# Minibinder mutants against a Streptomyces DUF6884 domain-containing protein

Target sequence: MRPARVIVVPCGAAKLDRPASAGELYTGSFHKACRRAADALARPGTTVLVLSALHGLVPLDRVLEPYELRMGQPGSVTGDELRAQARELGVDRTAEVTVLAGSAYTAAARHVWPHAAAPLEGAGGMGYQLQRLKALREGRYALAA

Starting binder: SSIRELLERSHELSVRVFGDDGFDEDFLDRLFDARERLRREVARNPSFSPRQRELFSRFIEYFYNFDSDGDPDEFVERQEEKYEEVEEEVFERA

In silico complex, binder last:
């Protein structure tokens, strides 16, 4: 029996201009690169969550209204809120967690999962992170233990 | 393709990275190909002055070093400024 897995991807600024599921709402290329890497890493039983600056941990099928907020701006979710949401979702104790995001979102997710793997950590800025996401999607980059 | 064409293509693709264009699986391949070819061709060309090389470097490296959690409007504005600076100082002044 495989242990449950959580993969966290960041939201993004570019969004549909109408309510949509979290899985469809975010239209930016960086978000989509994270989503494709998550899909490539997923296995049966994997939970993929969007970390929204406004809404916190969001399952892909949850309908959201478009919003304007970046992680770290006033009104962003707190670590306490994220821990509570993870508990409600039943994933607060998941051992295998991977965060496919930049530093602000990774730090936020680590309030819930202090030992979450963060494959983009140390890659550099956006361009290097996109290269690493491509490598992850193509199986050319191993996850850190 | 000329260095100017590689610059133009690199710019066009880079400013779309935060856009709401539909995801094209080839998009990232085209973006990285254009930018790596630009980096390579600039490095191979003996004719650029140190100032011109610095302007190319600023354009190229801004994309790679921009904070992925940063403001997309800031990225587009600054990347456009760097593109225009290269066009003006390398191609229009020469």
């Amino acid at each position: 029996m495989r242990p449950a897995r959580v993969i966290v991807v960041p939201c993004g600024a570019a969004k549909l201009d109408r309510p949509a599921s979290a899985g469809e709402l975010y239209t930016g290329s960086f978000h989509k690169a994270c989503r494709r890497a998550a899909d490539a890493l997923a296995r049966p039983g994997t939970t993929v969550l969007v970390l929204s600056a406004l809404h916190g941990l969001v399952p892909l099928d949850r309908v959201l209204e478009p919003y304007e907020l970046r992680m770290g701006q006033p009104g962003s979710v707190t670590g306490d809120e994220l821990r509570a949401q993870a508990r409600e979702l039943g994933v607060d104790r998941t051992a295998e967690v991977t965060v496919l995001a930049g530093s602000a979102y990774t730090a936020a997710a680590r309030h819930v999962w202090p030992h979450a793997a963060a494959p983009l950590e140390g890659a550099g800025g956006m361009g290097y992170q996109l290269q690493r996401l491509k490598a992850l999607r193509e199986g050319r980059y191993a996850l850190a233990a | 393709s000329s260095i100017r064409e590689l610059l133009e293509r690199s710019h066009e693709l880079s400013v779309r990275v935060f856009g709401d264009d539909g995801f094209d699986e080839d998009f990232l391949d085209r973006l990285f190909d254009a930018r790596e070819r630009l980096r390579r061709e600039v490095a191979r060309n003996p004719s650029f002055s140190p100032r011109q090389r610095e302007l190319f470097s600023r354009f190229i490296e801004y994309f790679y070093n921009f904070d992925s959690d940063g403001d997309p409007d800031e990225f587009v504005e600054r990347q456009e400024e760097k593109y225009e600076e290269v066009e003006e100082e390398v191609f229009e002044r020469a």

Every structure and every effect on binding here is computed by a model, not measured.

## The binder's helix 2

Is binding better after p.Glu25Asp + p.Phe32Leu? On the binder's helix 2, Glu25 forms a salt bridge with target Arg36, and Phe32 packs on target Gly127, Leu130 and Gln131.

Prediction: Better, yes, and this mutant becomes the baseline. Asp25 makes a backbone hydrogen bond to Arg36, Leu32 trades Gly127 for target Lys134, and binder Asp29 gains a salt bridge with target Arg137. Smaller side chains may let the helix settle closer, though neither change is tested alone.

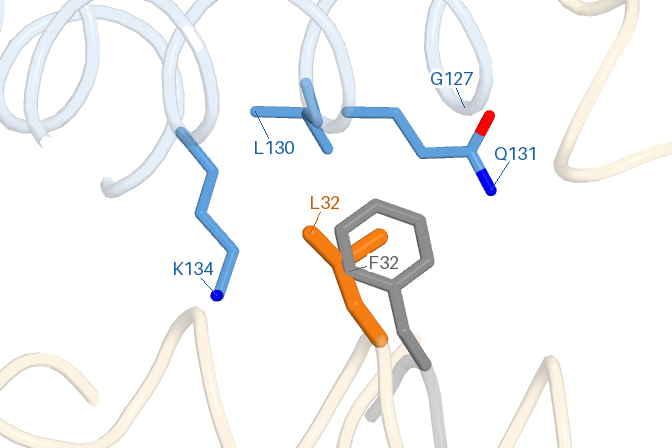
The p.Phe32Leu change beside Gly127, Leu130, Gln131 and Lys134, with the old side chain gray, the new one orange and target residues blue. In every panel, a dashed line is a polar contact in that particular model; some don't hold up in repeat predictions, and the text doesn't count them.

How is binding affected by p.Arg39Phe? Binder Arg39, also on helix 2, only grazes target Tyr128.

Prediction: Positively, so the change stays. Phe39 makes no steady target contact. Binder Asp29 gains a salt bridge with target Arg36, while binder Val17 loses contacts. The benefit looks indirect, perhaps from removing a positive charge near a basic target surface.

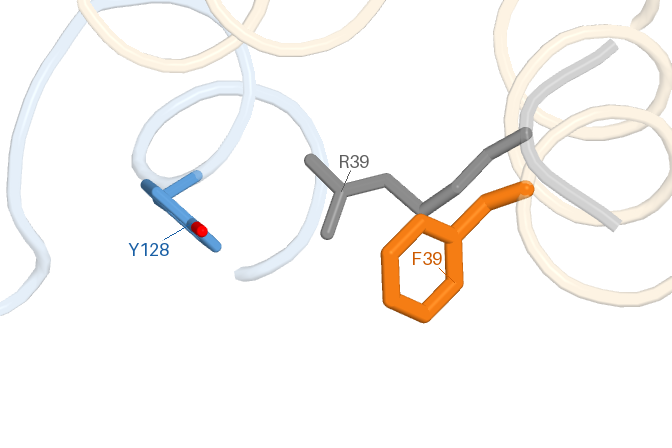
The p.Arg39Phe change with target Tyr128.

Does p.Asp26Ser + p.Phe75Gln hurt binding? Binder Asp26 has no steady target contact, while Phe75, on helix 4, packs on target Met126.

Prediction: Yes, badly, and the baseline stands. The model cannot place this binder with confidence. Losing a hydrophobic partner for Met126 is a plausible cause, but Ser26 could contribute.

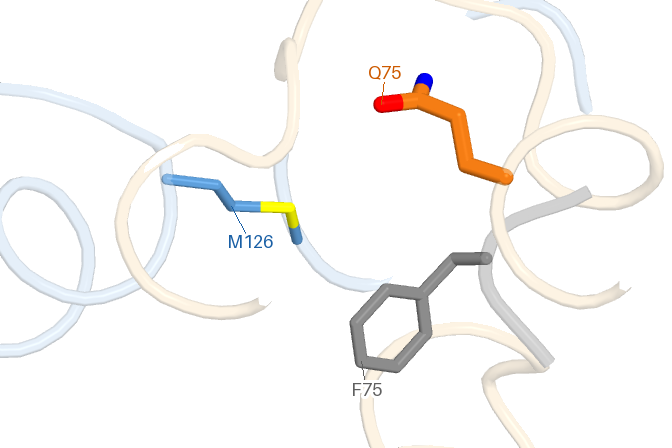
The p.Phe75Gln change with target Met126.

## The binder's loops and their neighbours

Is p.Phe27Glu + p.Asp69Glu worth making? Binder Phe27, on helix 2, has no steady target contact, and loop residue Asp69 rests on target Tyr105.

Prediction: Probably, yes. A gain in binding is expected, and both changes join the baseline. Glu27 still has no steady partner. Glu69 packs on target Gly102, Ala104 and Tyr105 and hydrogen-bonds to the backbone of Ser103, Ala104 and Tyr105. Its extra carbon may bring the carboxylate within reach of this helix start, where free amides welcome negative charge, though Glu27 may share the credit.

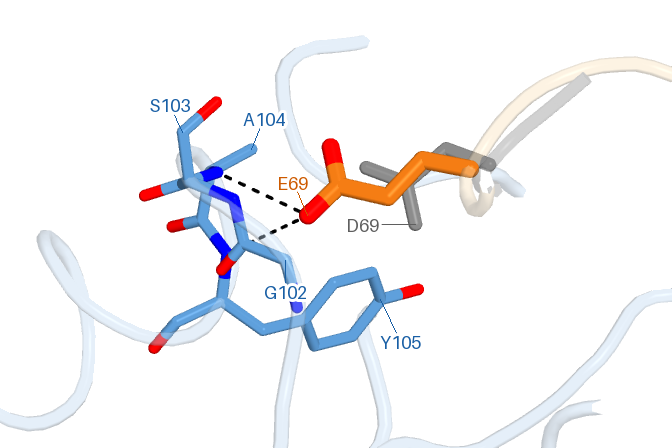
The p.Asp69Glu change with target Gly102, Ser103, Ala104 and Tyr105.

Is binding better after p.Asp25Tyr + p.Ser68Pro? Binder Asp25 now forms a salt bridge with target Arg36. Loop residue Ser68 packs on target Phe30 and Met126 and hydrogen-bonds to Gln129.

Prediction: No, it's far worse, and the mutant is dropped. Tyr25 contacts target Lys32 and Arg36 but cannot form a salt bridge. Pro68 keeps the packing without the hydrogen bond, and binder Glu69 loses target Gly102 and Ser103. Either the missing charge or a stiffened loop could be responsible.

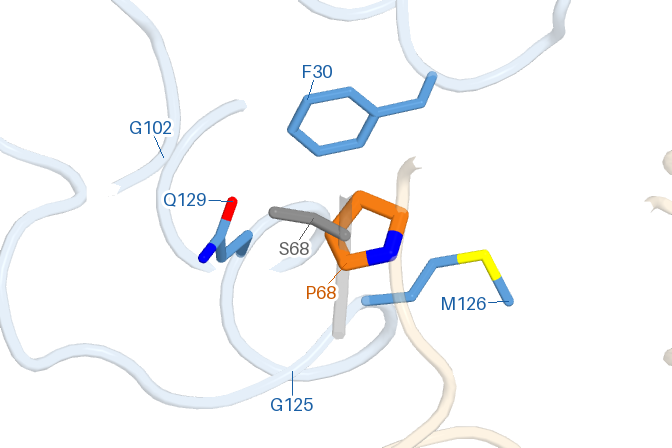
The p.Ser68Pro change with target Phe30, Gly102, Gly125, Met126 and Gln129.

How is binding affected by p.Phe23Leu + p.Phe63Met? The binder's loop residue Phe23 lies against target Gly28, Ser29 and Lys32. Phe63, on helix 3, packs on target Met126, Gly127 and Leu130 and shares a backbone hydrogen bond with Gly127.

Prediction: Very negatively, so neither change stays. Leu23 makes only a backbone hydrogen bond to Lys32, Met63 just brushes Gly127, and binder Phe75 loses Met126. The flat rings probably cover these surfaces better than their aliphatic replacements.

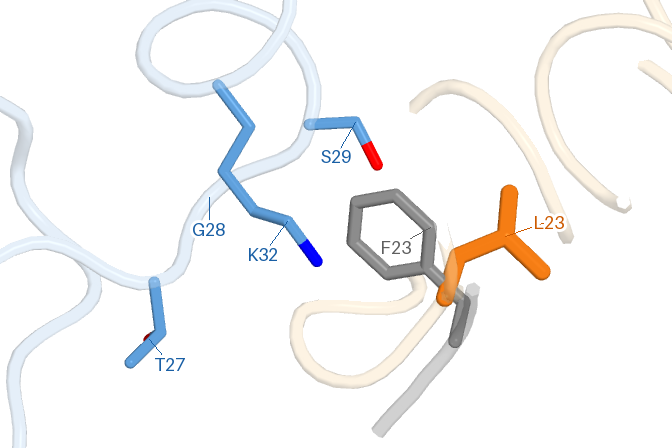
The p.Phe23Leu change with target Thr27, Gly28, Ser29 and Lys32.

Does p.Phe23Glu + p.Glu36Tyr hurt binding? Binder Phe23 covers target Gly28, Ser29 and Lys32, while Glu36, on helix 2, hardly reaches target Gln131.

Prediction: Yes, it hurts, and the baseline holds. Glu23 forms a salt bridge with Lys32, and Tyr36 stays marginal. Binder Tyr64 loses backbone hydrogen bonds to target Met126 and Gly127. An exposed charge pair may be poor compensation for the ring's packing.

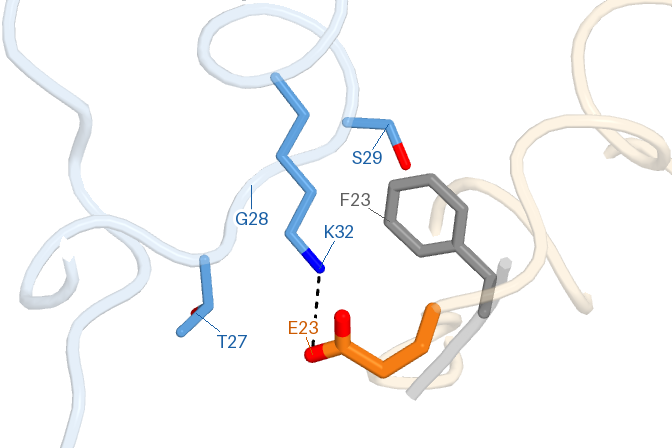
The p.Phe23Glu change with target Thr27, Gly28, Ser29 and Lys32.

Is p.Leu32Tyr + p.Ser68Met worth making? Binder Leu32 packs on target Leu130 and Lys134, and Ser68 hydrogen-bonds to target Gln129.

Prediction: Probably not; binding is expected to fall sharply, and the mutant is set aside. Tyr32 hydrogen-bonds to the backbone of target Gly127 and Gln131 but gives up leucine's contacts. Met68 packs more widely, without serine's hydrogen bond. Either larger side chain may push the binder out of position.

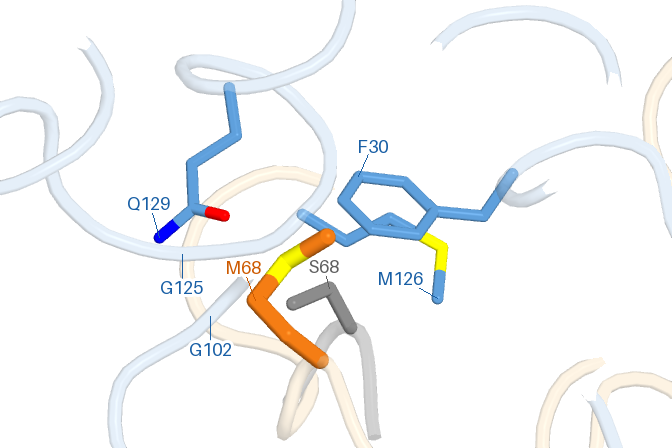
The p.Ser68Met change with target Phe30, Gly102, Gly125, Met126 and Gln129.

## Hydrophobic and acidic contacts on helices 1 and 2

Is binding better after p.Leu32Ser? This time the binder's contact with target Leu130 and Lys134 is changed by itself.

Prediction: No, it's far worse, so Leu32 stays. Ser32 hydrogen-bonds to target Gln131, the binder shifts, and its Phe23, Asp25 and Leu28 lose packing contacts. Leucine's hydrophobic fit probably helps hold helix 2 in place.

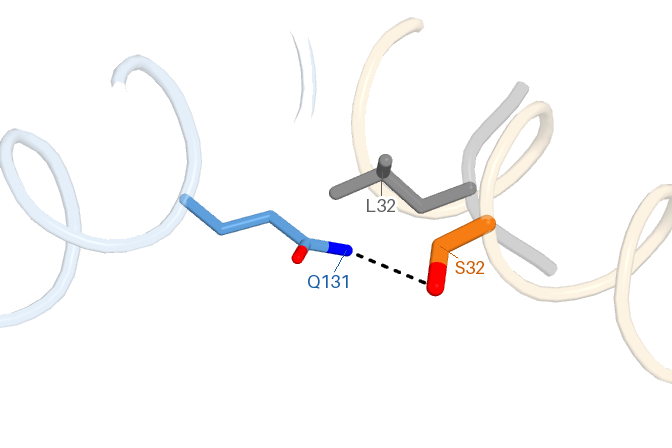
The p.Leu32Ser change with target Gln131, the old binder laid onto the new pose.

How is binding affected by p.Asp29Leu + p.Glu36Ile? Binder Asp29 forms salt bridges with target Arg36 and Arg137 and packs on Lys134. Binder Glu36 only skims target Gln131.

Prediction: Very negatively, and both changes are discarded. No reliable pose emerges. Two acids disappear from a helix facing basic residues, and Asp29's contacts make it the likelier loss to matter.

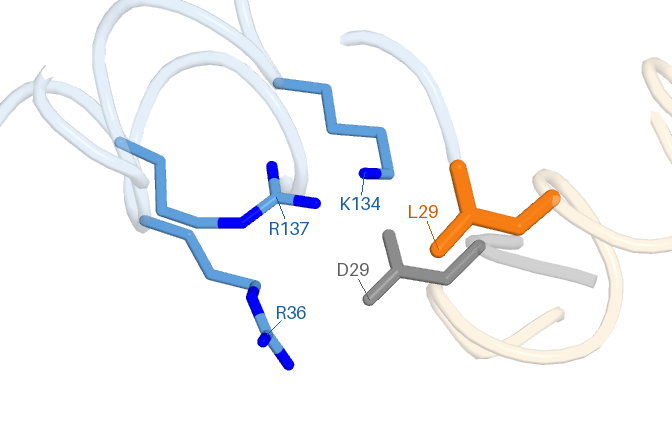
The p.Asp29Leu change with target Arg36, Lys134 and Arg137.

Does p.Phe18Met hurt binding? Binder Phe18, on helix 1, packs on target Met126.

Prediction: Yes, severely, so Phe18 stays. Met18 still touches Met126, but binder Phe23, Asp25 and Leu28 lose packing contacts. The rigid ring may brace the binder in a way flexible methionine cannot.

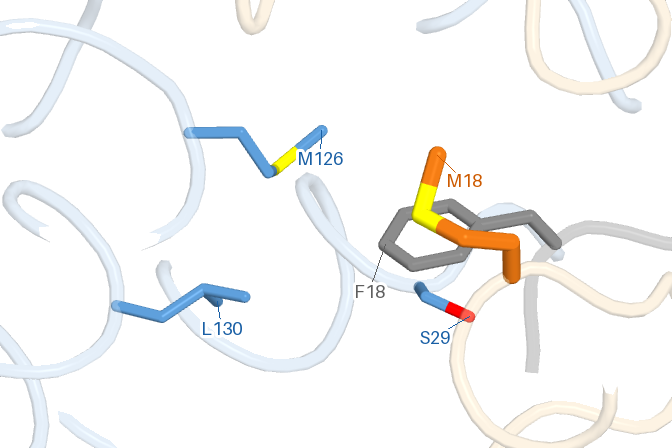
The p.Phe18Met change with target Ser29, Met126 and Leu130.

Is p.Asp29Glu + p.Phe75Gln worth making? Binder Asp29 bridges target Arg36 and Arg137, and Phe75 rests on target Met126.

Prediction: Probably not; a steep fall in binding is expected, and the baseline stands. The model finds no convincing placement. Glu29 keeps the charge, though its length may not suit. Both mutants carrying Gln75 lack a dependable pose, which casts suspicion on that change without isolating it.

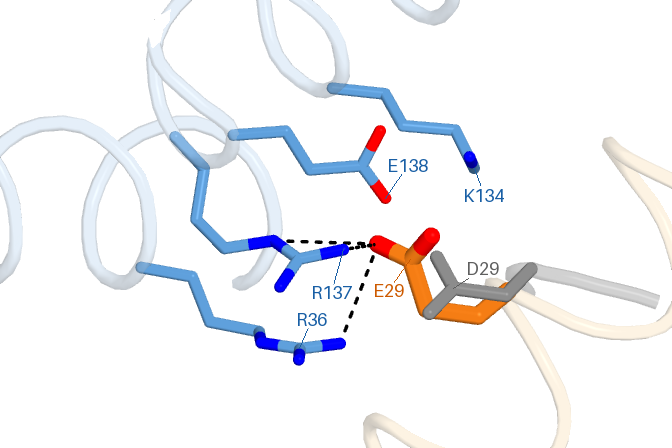
The p.Asp29Glu change with target Arg36, Lys134, Arg137 and Glu138.

## The interface rim and helix 2

Is binding better after p.Asp71Trp? Binder Asp71 sits in a loop with no steady target contact.

Prediction: No, it's worse, so Asp71 stays. Trp71 packs on target Ala13 and Arg70, while binder Leu28 loses target Ala33. The added contact does not pay off, perhaps because aspartate helps shape the loop.

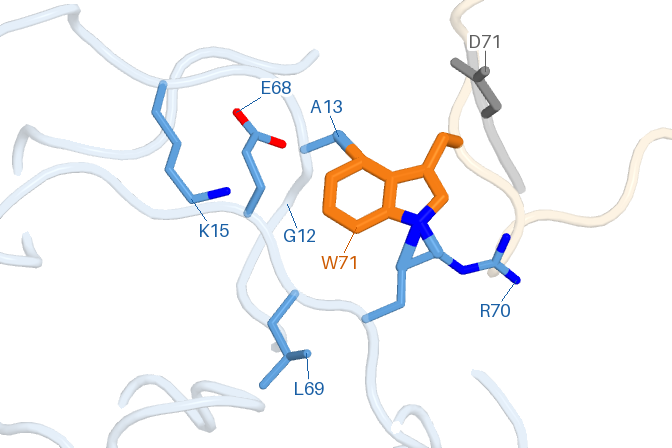
The p.Asp71Trp change with target Gly12, Ala13, Lys15, Glu68, Leu69 and Arg70.

How is binding affected by p.Val17Arg + p.Leu28Phe? Binder Val17, on helix 1, grazes target Ser29, and Leu28, on helix 2, packs on target Ala33.

Prediction: Very negatively, and the mutant is dropped. Arg17 finds no steady partner, and Phe28 packs on target Ser29 and Leu130 instead of Ala33. The ring may be too bulky, or the added positive charge unwelcome.

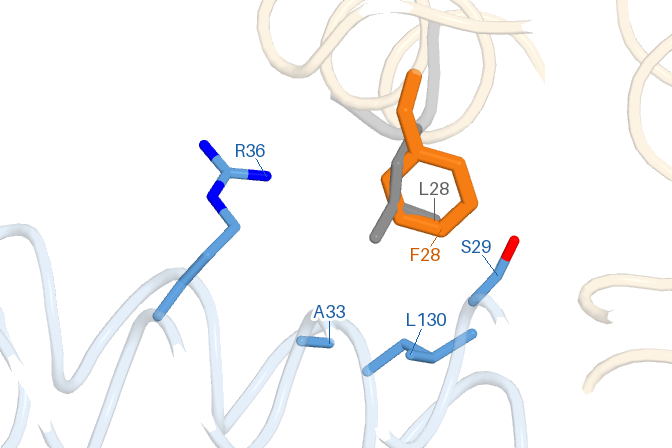
The p.Leu28Phe change with target Ser29, Ala33, Arg36 and Leu130.

Does p.Asp29Leu alone hurt binding? Binder Asp29 sits among target Arg36, Lys134 and Arg137.

Prediction: Yes, heavily, so Asp29 stays. The pose becomes uncertain even without p.Glu36Ile. Leucine is similar in shape but uncharged, which points to the lost salt bridges.

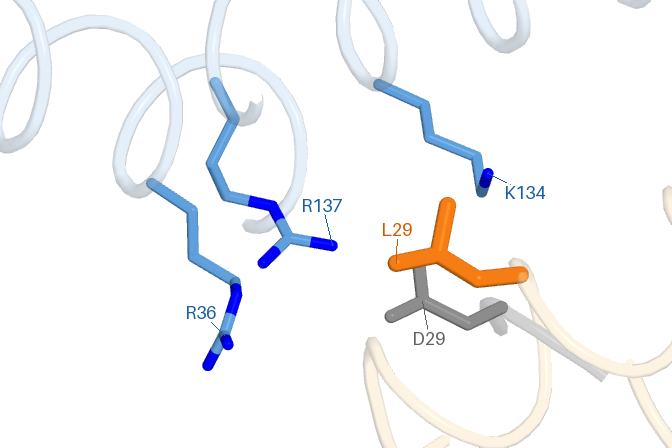
The p.Asp29Leu change with target Arg36, Lys134 and Arg137.

Is p.Asp71Thr worth making? The binder's Asp71 has no lasting partner on the target.

Prediction: Probably not; binding is expected to drop sharply, and the baseline holds. Thr71 just brushes target Ala13, while binder Asp29 loses its salt bridge with target Arg36 and Leu32 loses target Leu130. Local contacts do not explain these distant losses, but both replacements at 71 suggest that aspartate's charge or loop geometry matters.

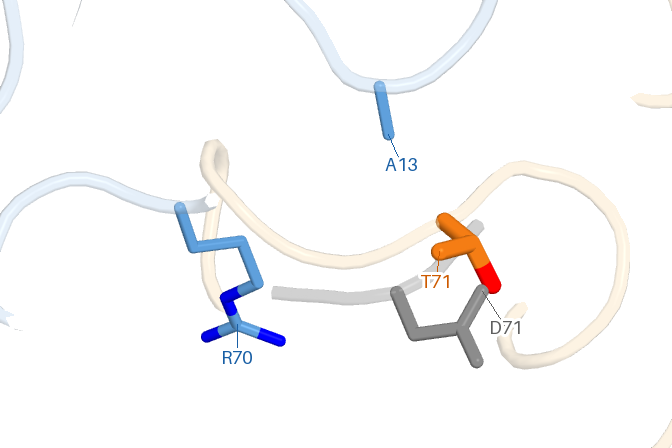
The p.Asp71Thr change with target Ala13 and Arg70.

## What this target wants

The best design carries p.Glu25Asp + p.Phe27Glu + p.Phe32Leu + p.Arg39Phe + p.Asp69Glu. Its modelled interface is confident, and its predicted binding is far better than the starting binder's.

Final binder: SSIRELLERSHELSVRVFGDDGFDDDELDRLLDARERLFREVARNPSFSPRQRELFSRFIEYFYNFDSEGDPDEFVERQEEKYEEVEEEVFERA

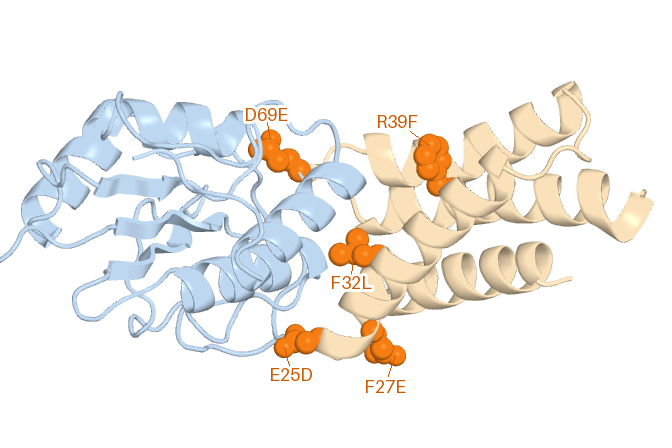
The whole final complex, with the target pale blue, the binder pale orange and side chains that differ from the start as orange spheres.

The predictions favor aromatic binder residues around target Met126: Phe18, Phe63, Phe66 and Phe75. Binder Phe63, Tyr64 and Phe66 also make backbone hydrogen bonds with the target's Gly125 to Gly127 stretch, although positions 64 and 66 are never varied.

On helix 2, they favor acids at 25 and especially 29, facing the target's arginines, and leucines at 28 and 32 against target Ala33 and Leu130. In the binder's loops, they favor Phe23 against target Gly28, Ser29 and Lys32, a small polar Ser68 beside target Gln129, and Glu69 reaching the target backbone from Ser103 to Tyr105. Much of this rests on paired changes.

They argue against neutralizing Asp29, making position 32 polar, giving up interface phenylalanines, or replacing Asp71 just because it makes no steady contact.